Q: A phenylalanine sits near the end of a helix in the target, a PaaI family thioesterase from Brevibacterium, with a tyrosine next door and a loop and strand beyond.

Target sequence: MIRKYRPVHGGAHVVIAESLASLHSYFISGRPVVGVDLNATHVRAAKDGHVHATATLNHHGRTMINHEVRMTDDEGRLLSIVRITNMVLGAKR

Starting antibody Fv, numbered sequentially along each chain: VH: QVQLVQSGAEVRKPGASVTVSCKTSGYSFSLLVIVWVRQAPGQGLEWMGVIIPALDKTYFAQKFKGRVTLTRDTSTSTVFMELSSLRSDDTAIYYCARFRYELDGSILVPRFDFWGQGTLVTVSS VL: DIVMTQSPLSLPVTPGEAASISCRSSQSLEVPQGLNYLDWYLQKPGQSPQLLIYLASKRFTGVPHRFSGSGSGTEFTLKISRVEAEDVGVYYCMQTMVNPTFGQGTKVEIK

Co-folded model of the target and the binder:
């Protein structure tokens, strides 16, 4: 999944990534979710231009869902990698 | 400010299809998530489905799977809802609305905060 | 599907009077974090629905303070402390726990 966003400073990469992962987790589980773990690695400063986000589903369990979101520049160079774990709220044990 | 402007009223015969458009403005289209809700005359509200441009995904209420198609045109910031195999009980006002998905403290809090003006679709013989 | 049941279905009020609308869900809308996934919407005559309350008790931007929401689990209440003429319309509760569903609506009218 690839989305184009106007450039914003580095903290916004994390917000965008968590929001996309949480949105996907909500729909594939059919239930509310909360972020319980987030890890971000910023490997390149953002330049002028757009940031592209690509979310990959790593794990879809009953109660835990994990995504990786890769943020790239217009030239395809990696800017950030964010991993997000959501917990499904109200899930039966 | 987010605005959602829908296409005009439609009349169709049973068995036909209809497409309703929802033109968006006031927010980045790539970040918008649009739900569709309908209301039969004198009846309540019924959620139909959602289109998520950022994930290239659509999800539907079970009742509408197989009959509803949601698409988008990014160049015009417009979302389209097509309902096929129309029946008389599909007569309703069809609304598009923004699905608010921004996080509150890492918690996704869904709500429909801005609505289009509605499109009457009449299905009659 | 979670079934949402509203009462009353019709509520005639005198301007300045308080109003109370109940919403019951077939399953709990409360998560262990204490949040309740319940919205309230108002549809004024001839208009689209508008969001009033989300998470059972949070007022949406621009909603007058005479509107308040409360409740948890399976029982929720919307209160209007002093009904005004502009408050007439149909009020809907909606759950967002699992695939959104609406209550039948409560029609508030000036009598």

How does this antibody meet that site?

A: Every structure and binding outcome here is computed rather than measured. Heavy-chain Val50, Ile52, Tyr59 and Phe99 surround that phenylalanine, target Phe27. Heavy-chain CDR-H3 lies between the helix and strand, while light-chain loops reach target Pro32 and Leu89. Each round is compared with the template, the best design so far.

Q: What comes of heavy-chain S30A + L108F?

A: Predicted affinity is essentially unchanged, so the template stays. In CDR-H3, Phe108 keeps leucine's contacts with target Ser22, Leu23 and Tyr26 and adds packing on Val33, but heavy-chain Ser106 loses its hydrogen bond to target Glu18. Position 30 only grazes the target either way.

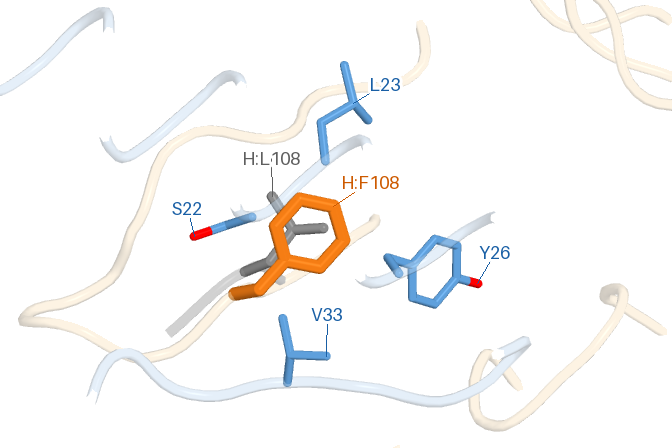
Heavy-chain L108F beside target Ser22, Leu23, Tyr26 and Val33, with the old side chain gray, the new orange and the target blue. In every panel, a dashed line is a polar contact in that particular model; the description keeps to bonds found in a majority of the models.

Q: And heavy-chain V33T + S106P + L108P?

A: The predicted effect is negative, and the pose shifts. Thr33 gains packing on target Leu23, but Pro106 cannot hydrogen-bond to Glu18. Pro108 loses Leu23, Tyr26 and the backbone hydrogen bond with target Val33, plausibly because proline lacks an amide hydrogen.

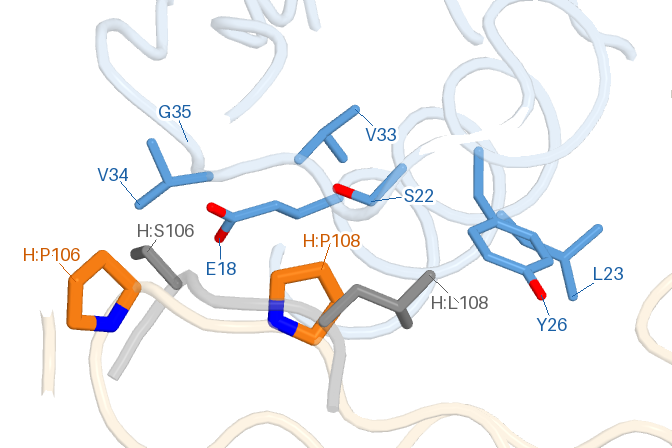
Heavy-chain L108P and S106P near target Glu18, Tyr26, Val33 and Gly35.

Q: What about heavy-chain A54T + Y101R + S106P?

A: A large predicted loss, with no reliable pose. Originally, Ala54 touches target Arg3, Tyr101 covers Ser19 and Leu23, and Ser106 bonds to Glu18 and Gly35. Charge beside Leu23 or a stiffened loop could be responsible.

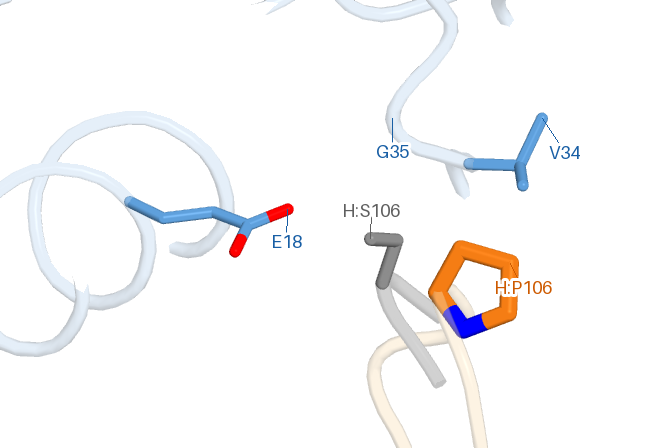
Heavy-chain S106P near target Glu18, Val34 and Gly35.

Q: How does heavy-chain P53E + L108E fare?

A: Predicted affinity decreases sharply, leaving the pose uncertain. Pro53 has no stable target contact, though it may shape CDR-H2. Glu108 would put a charge against target Leu23 and Tyr26, probably a poor replacement for hydrophobic packing.

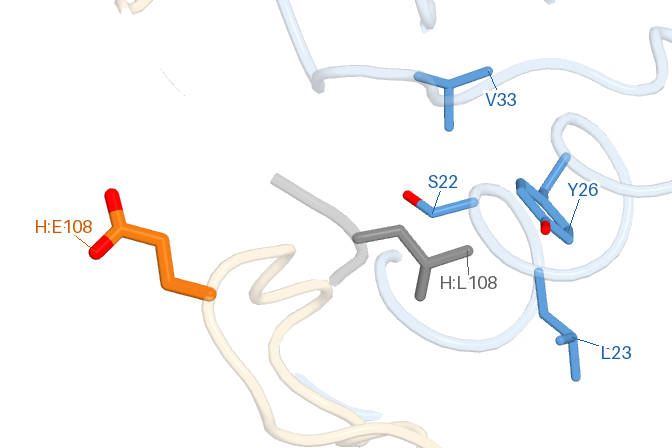
Heavy-chain L108E, laid onto the earlier pose, beside target Ser22, Leu23, Tyr26 and Val33.

Q: What follows from heavy-chain L108F + light-chain M97F?

A: Predicted affinity increases, and both mutations enter the template. Heavy-chain Phe108 again adds packing on target Val33. In CDR-L3, light-chain Phe97 keeps methionine's contact with target Pro32 and extends to Gly90 and Ala91. Both rings seem to cover more surface, though neither mutation is tested alone.

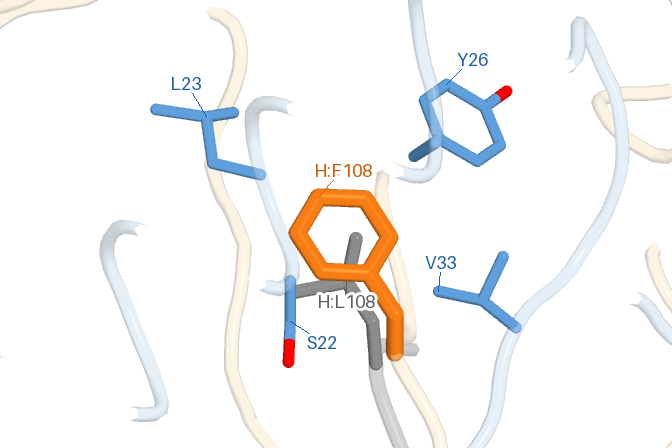
Heavy-chain L108F against target Ser22, Leu23, Tyr26 and Val33.

Q: And heavy-chain I107L + P110V + light-chain V98G?

A: A predicted gain, making this the new template. Heavy-chain Leu107 packs on target Val34 as isoleucine did, Val110 loosens contact with Tyr26, and light-chain Gly98 only skims the target. Nearby, light-chain Pro32 gains target Leu89 and light-chain Phe97 gains target Arg31. The loops may settle better, but the mutated residues' own contacts do not explain it.

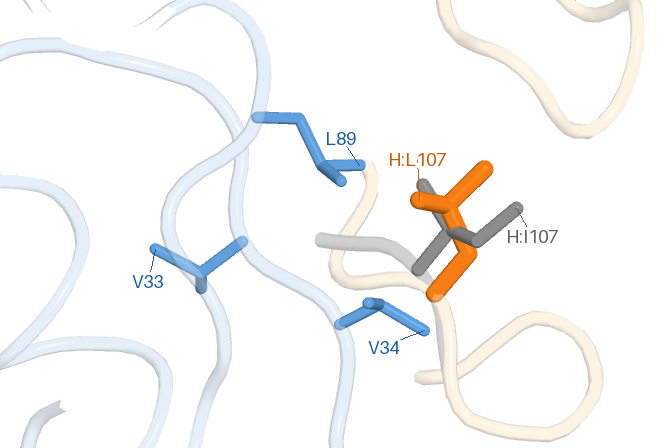
Heavy-chain I107L near target Val33, Val34 and Leu89.

Q: What does heavy-chain V50F + I52A do?

A: Predicted affinity decreases. Both CDR-H2 positions still touch target Phe27, but Ala52 lacks isoleucine's reach to Leu23, which heavy-chain Phe99 also loses. Extra bulk at 50 apparently cannot replace that coverage.

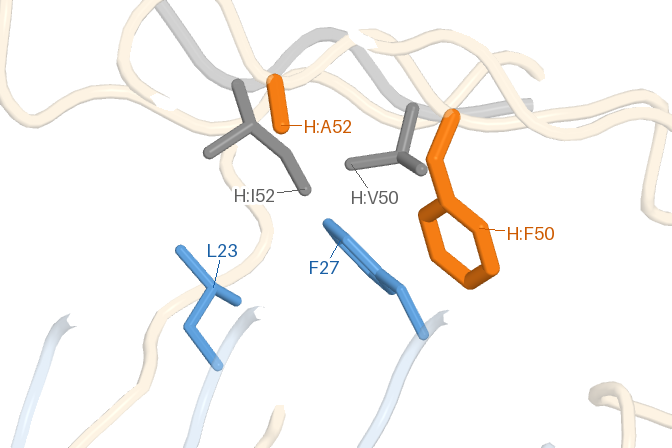
Heavy-chain I52A and V50F beside target Leu23 and Phe27.

Q: What about heavy-chain D104R + S106G + light-chain N99P?

A: The predicted effect is neutral, and the template stands. Heavy-chain position 104 has no persistent target contact with either charge, and light-chain 99 stays peripheral. Heavy-chain Gly106 loses packing on target Gly35 but keeps their backbone hydrogen bond, which needs no side chain.

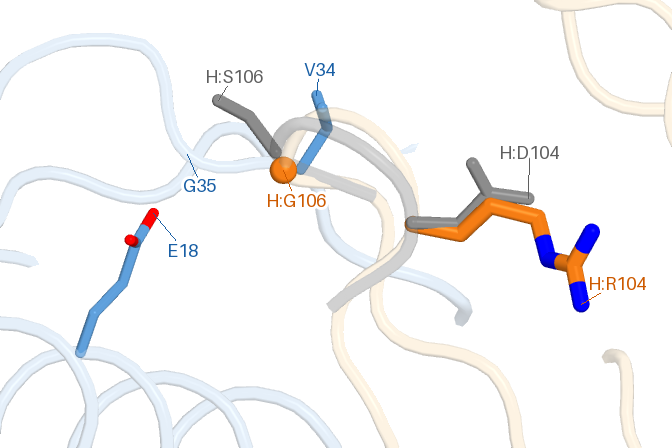
Heavy-chain S106G and D104R with target Glu18, Val34 and Gly35.

Q: And heavy-chain A54P + R100H + light-chain Y37F?

A: Predicted affinity holds about level, so nothing carries forward. Heavy-chain Pro54 loses alanine's backbone hydrogen bond with target Ile2, while Ser106 regains its bond to Glu18, perhaps compensating. Heavy-chain 100 remains off the interface. Light-chain Phe37 packs on target Pro32 as tyrosine does.

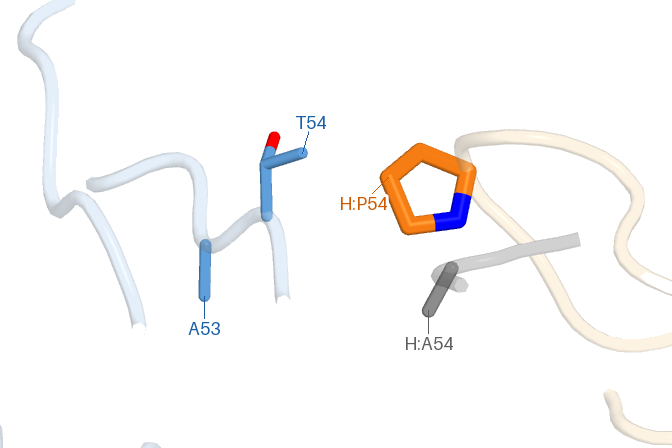
Heavy-chain A54P near target Ala53 and Thr54, with the old binder laid onto the new pose.

Q: How does heavy-chain I52V + F99M compare?

A: There is no clear predicted gain or loss, and the template remains. Val52 still spans target Leu23 and Phe27. Met99 keeps Phe27 but gives up Leu23 and Tyr26, while heavy-chain Val110 picks up Tyr26. Hydrophobic neighbours may share this work.

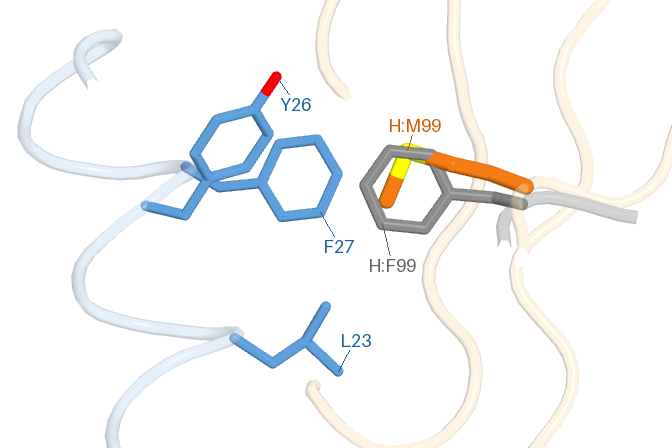
Heavy-chain F99M beside target Leu23, Tyr26 and Phe27.

Q: What about heavy-chain S106G + light-chain Y37F?

A: Predicted affinity hardly moves, and neither is kept. Heavy-chain Gly106 preserves the backbone bond with target Gly35, and light-chain Phe37 still rests on target Pro32. Both original hydroxyls appear dispensable.

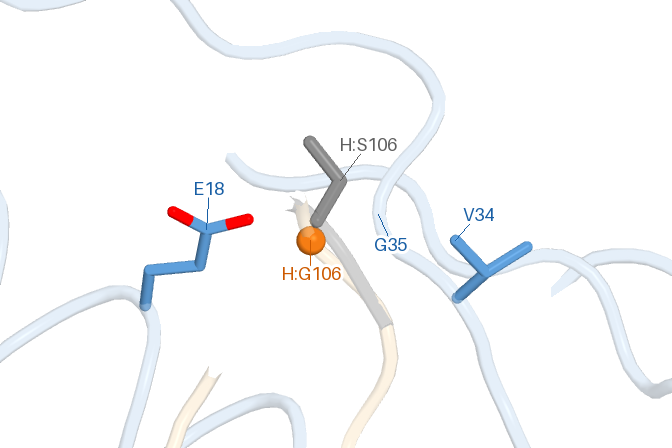
Heavy-chain S106G near target Glu18, Val34 and Gly35.

Q: And heavy-chain S30Y + Y59A + L103M?

A: This brings a predicted loss. Tyr30 trades serine's hydrogen bond to the target Lys4 backbone for packing on Tyr5, and Ala59 scarcely reaches Phe27. Met103 adds Ser22 to its Glu18 contact, but neighbouring heavy-chain residues lose packing on target Val34 and Gly35. Uncovering Phe27 is one plausible cost.

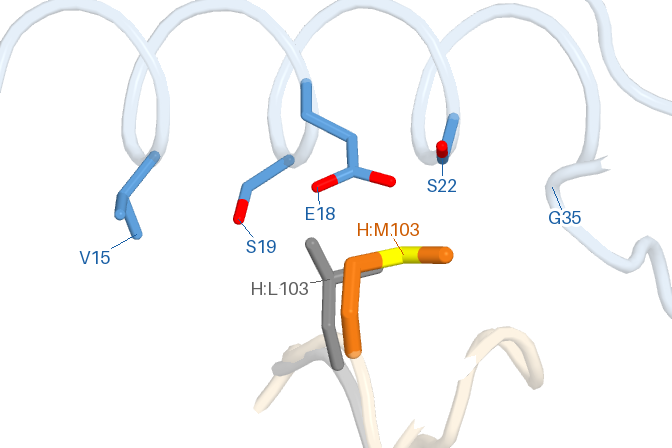
Heavy-chain L103M near target Val15, Glu18, Ser19 and Ser22.

Q: What happens with heavy-chain S30W + V50I + light-chain V31A?

A: The predicted effect is strongly negative. Heavy-chain Trp30 replaces the Lys4 hydrogen bond with packing there and a backbone bond to target Arg3. Ile50 retains Phe27, but heavy-chain Leu55 leaves target Leu23 and His24. Light-chain Ala31 loses target Pro32 and most contact with Leu89. Thinner packing in both regions may add up.

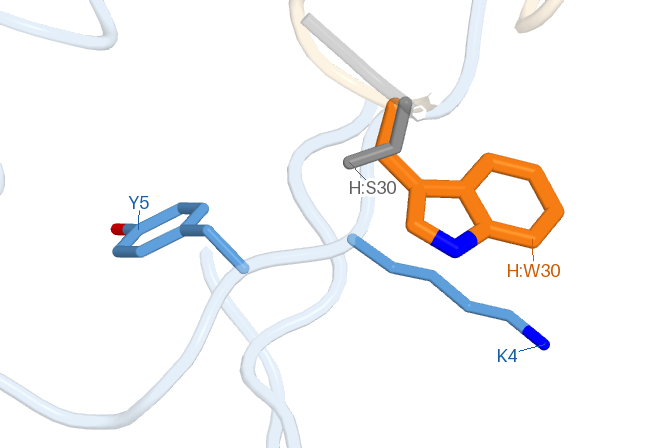
Heavy-chain S30W beside target Lys4 and Tyr5.

Q: And heavy-chain I52D + S106R + F108D?

A: Predicted affinity decreases steeply, and no dependable pose emerges. Ile52 and Phe108 both pack on target Leu23 in the template, so aspartates would probably bury charge against a greasy surface. Arg106 may also crowd target Gly35.

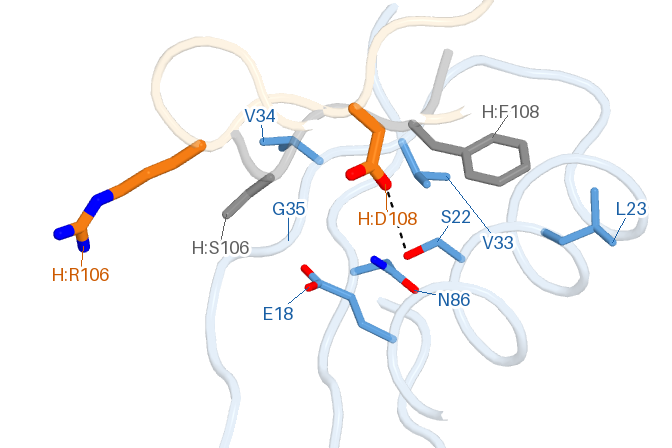
Heavy-chain F108D and S106R near target Glu18, Leu23, Val33 and Gly35.

Q: What comes of heavy-chain L103H + F108L?

A: The predicted effect is negligible, leaving the template in place. His103 keeps target Glu18 and adds a hydrogen bond to Ser22. Leu108 loses Leu23 but holds Ser22, Tyr26 and Val33, including the backbone bond. Leucine seems adequate here, at least alongside His103.

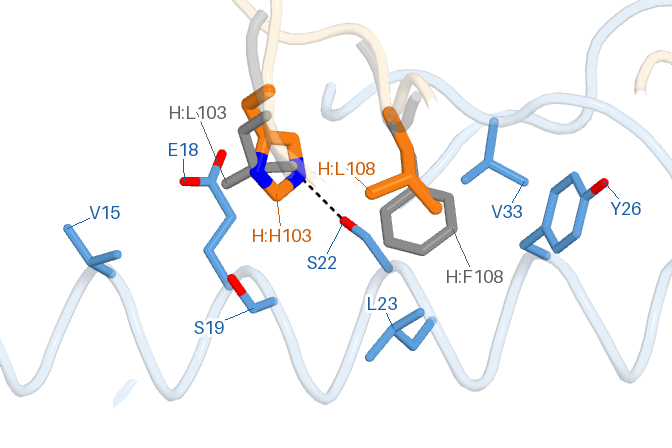
Heavy-chain F108L and L103H near target Glu18, Ser22, Tyr26 and Val33.

Q: What about heavy-chain Y59W + F108Y + V110P?

A: Predicted affinity decreases. Trp59 adds target His24 to its Phe27 contact, and Pro110 restores packing on Tyr26. Tyr108, however, moves toward Glu18 and Ser19, abandoning Leu23, Tyr26 and Val33 along with the backbone bond. Its hydroxyl may fit poorly in phenylalanine's place.

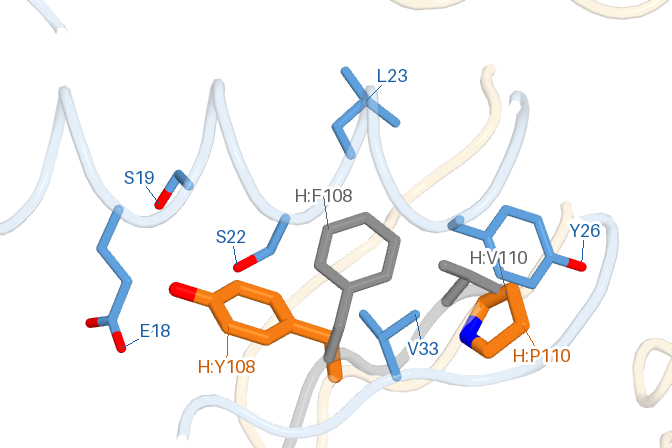
Heavy-chain F108Y and V110P with target Glu18, Ser19, Ser22 and Tyr26.

Q: And heavy-chain Y59R + L103V?

A: The predicted effect is negative. Arg59 still packs on target Phe27 and adds a hydrogen bond to its backbone, while Val103 retains Glu18. Yet heavy-chain Phe99 loses Phe27, and Leu55 loses Leu23 and His24. The new bond may not repay the disturbed packing.

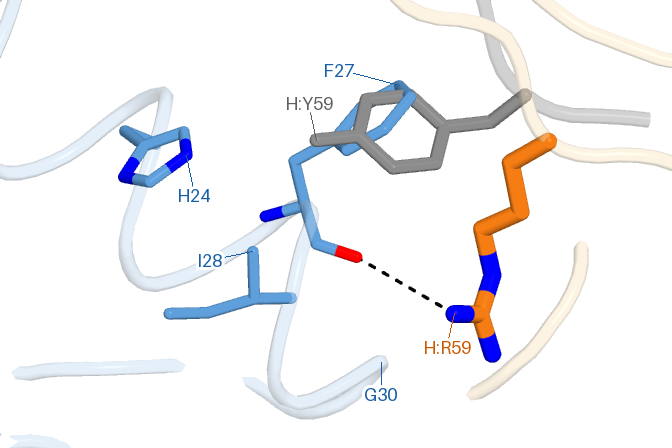
Heavy-chain Y59R near target His24, Phe27, Ile28 and Gly30.

Q: How does heavy-chain V50L + light-chain Y37R + F97Q fare?

A: The predicted loss is large, with no trustworthy pose. In the template, heavy-chain Val50 touches target Phe27, and both light-chain rings rest on target Pro32. Arginine and glutamine probably suit that nonpolar surface badly, although Leu50 could contribute too.

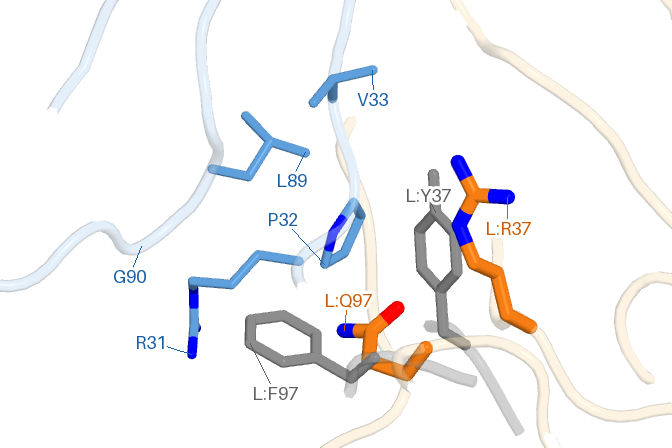
Light-chain F97Q and Y37R near target Arg31, Pro32, Leu89 and Gly90.

Q: Which design is best overall?

A: The template from round six, carrying heavy-chain I107L + L108F + P110V and light-chain M97F + V98G. It shows a large predicted gain over the start, with a confidently modelled interface.

Final sequences: VH: QVQLVQSGAEVRKPGASVTVSCKTSGYSFSLLVIVWVRQAPGQGLEWMGVIIPALDKTYFAQKFKGRVTLTRDTSTSTVFMELSSLRSDDTAIYYCARFRYELDGSLFVVRFDFWGQGTLVTVSS VL: DIVMTQSPLSLPVTPGEAASISCRSSQSLEVPQGLNYLDWYLQKPGQSPQLLIYLASKRFTGVPHRFSGSGSGTEFTLKISRVEAEDVGVYYCMQTFGNPTFGQGTKVEIK

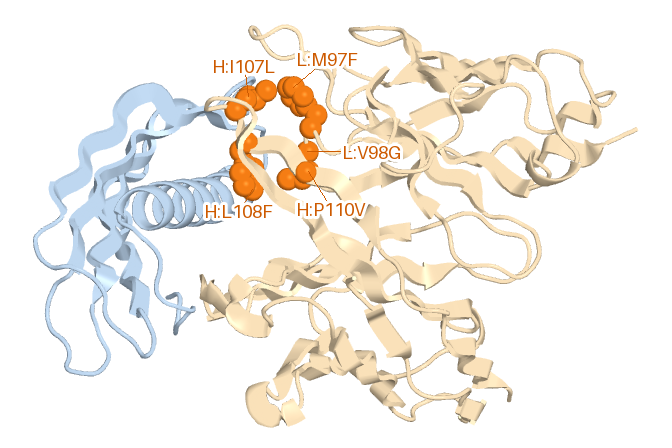
The final complex, with the target pale blue, the binder pale orange and side chains differing from the start as orange spheres.

Q: What does this target want from a binder?

A: The predictions favor hydrophobic cover for target Leu23, Tyr26 and Phe27: heavy-chain valine at 50, isoleucine or valine at 52, leucine at 55, tyrosine at 59 and 101, and phenylalanine or methionine at 99. Heavy-chain 108 suits phenylalanine or leucine, and 106 serine or glycine, preserving backbone bonds to target Val33 and Gly35. Around target Pro32 and Leu89, they favor light-chain Val31 and aromatic rings at 37 and 97.

Because mutations come in groups, individual blame remains an inference. The predictions nonetheless argue against charges in these hydrophobic patches, proline at heavy-chain 106 or 108, tyrosine at 108, bulky rings at 30, and trimming heavy-chain 52, heavy-chain 59 or light-chain 31 to alanine.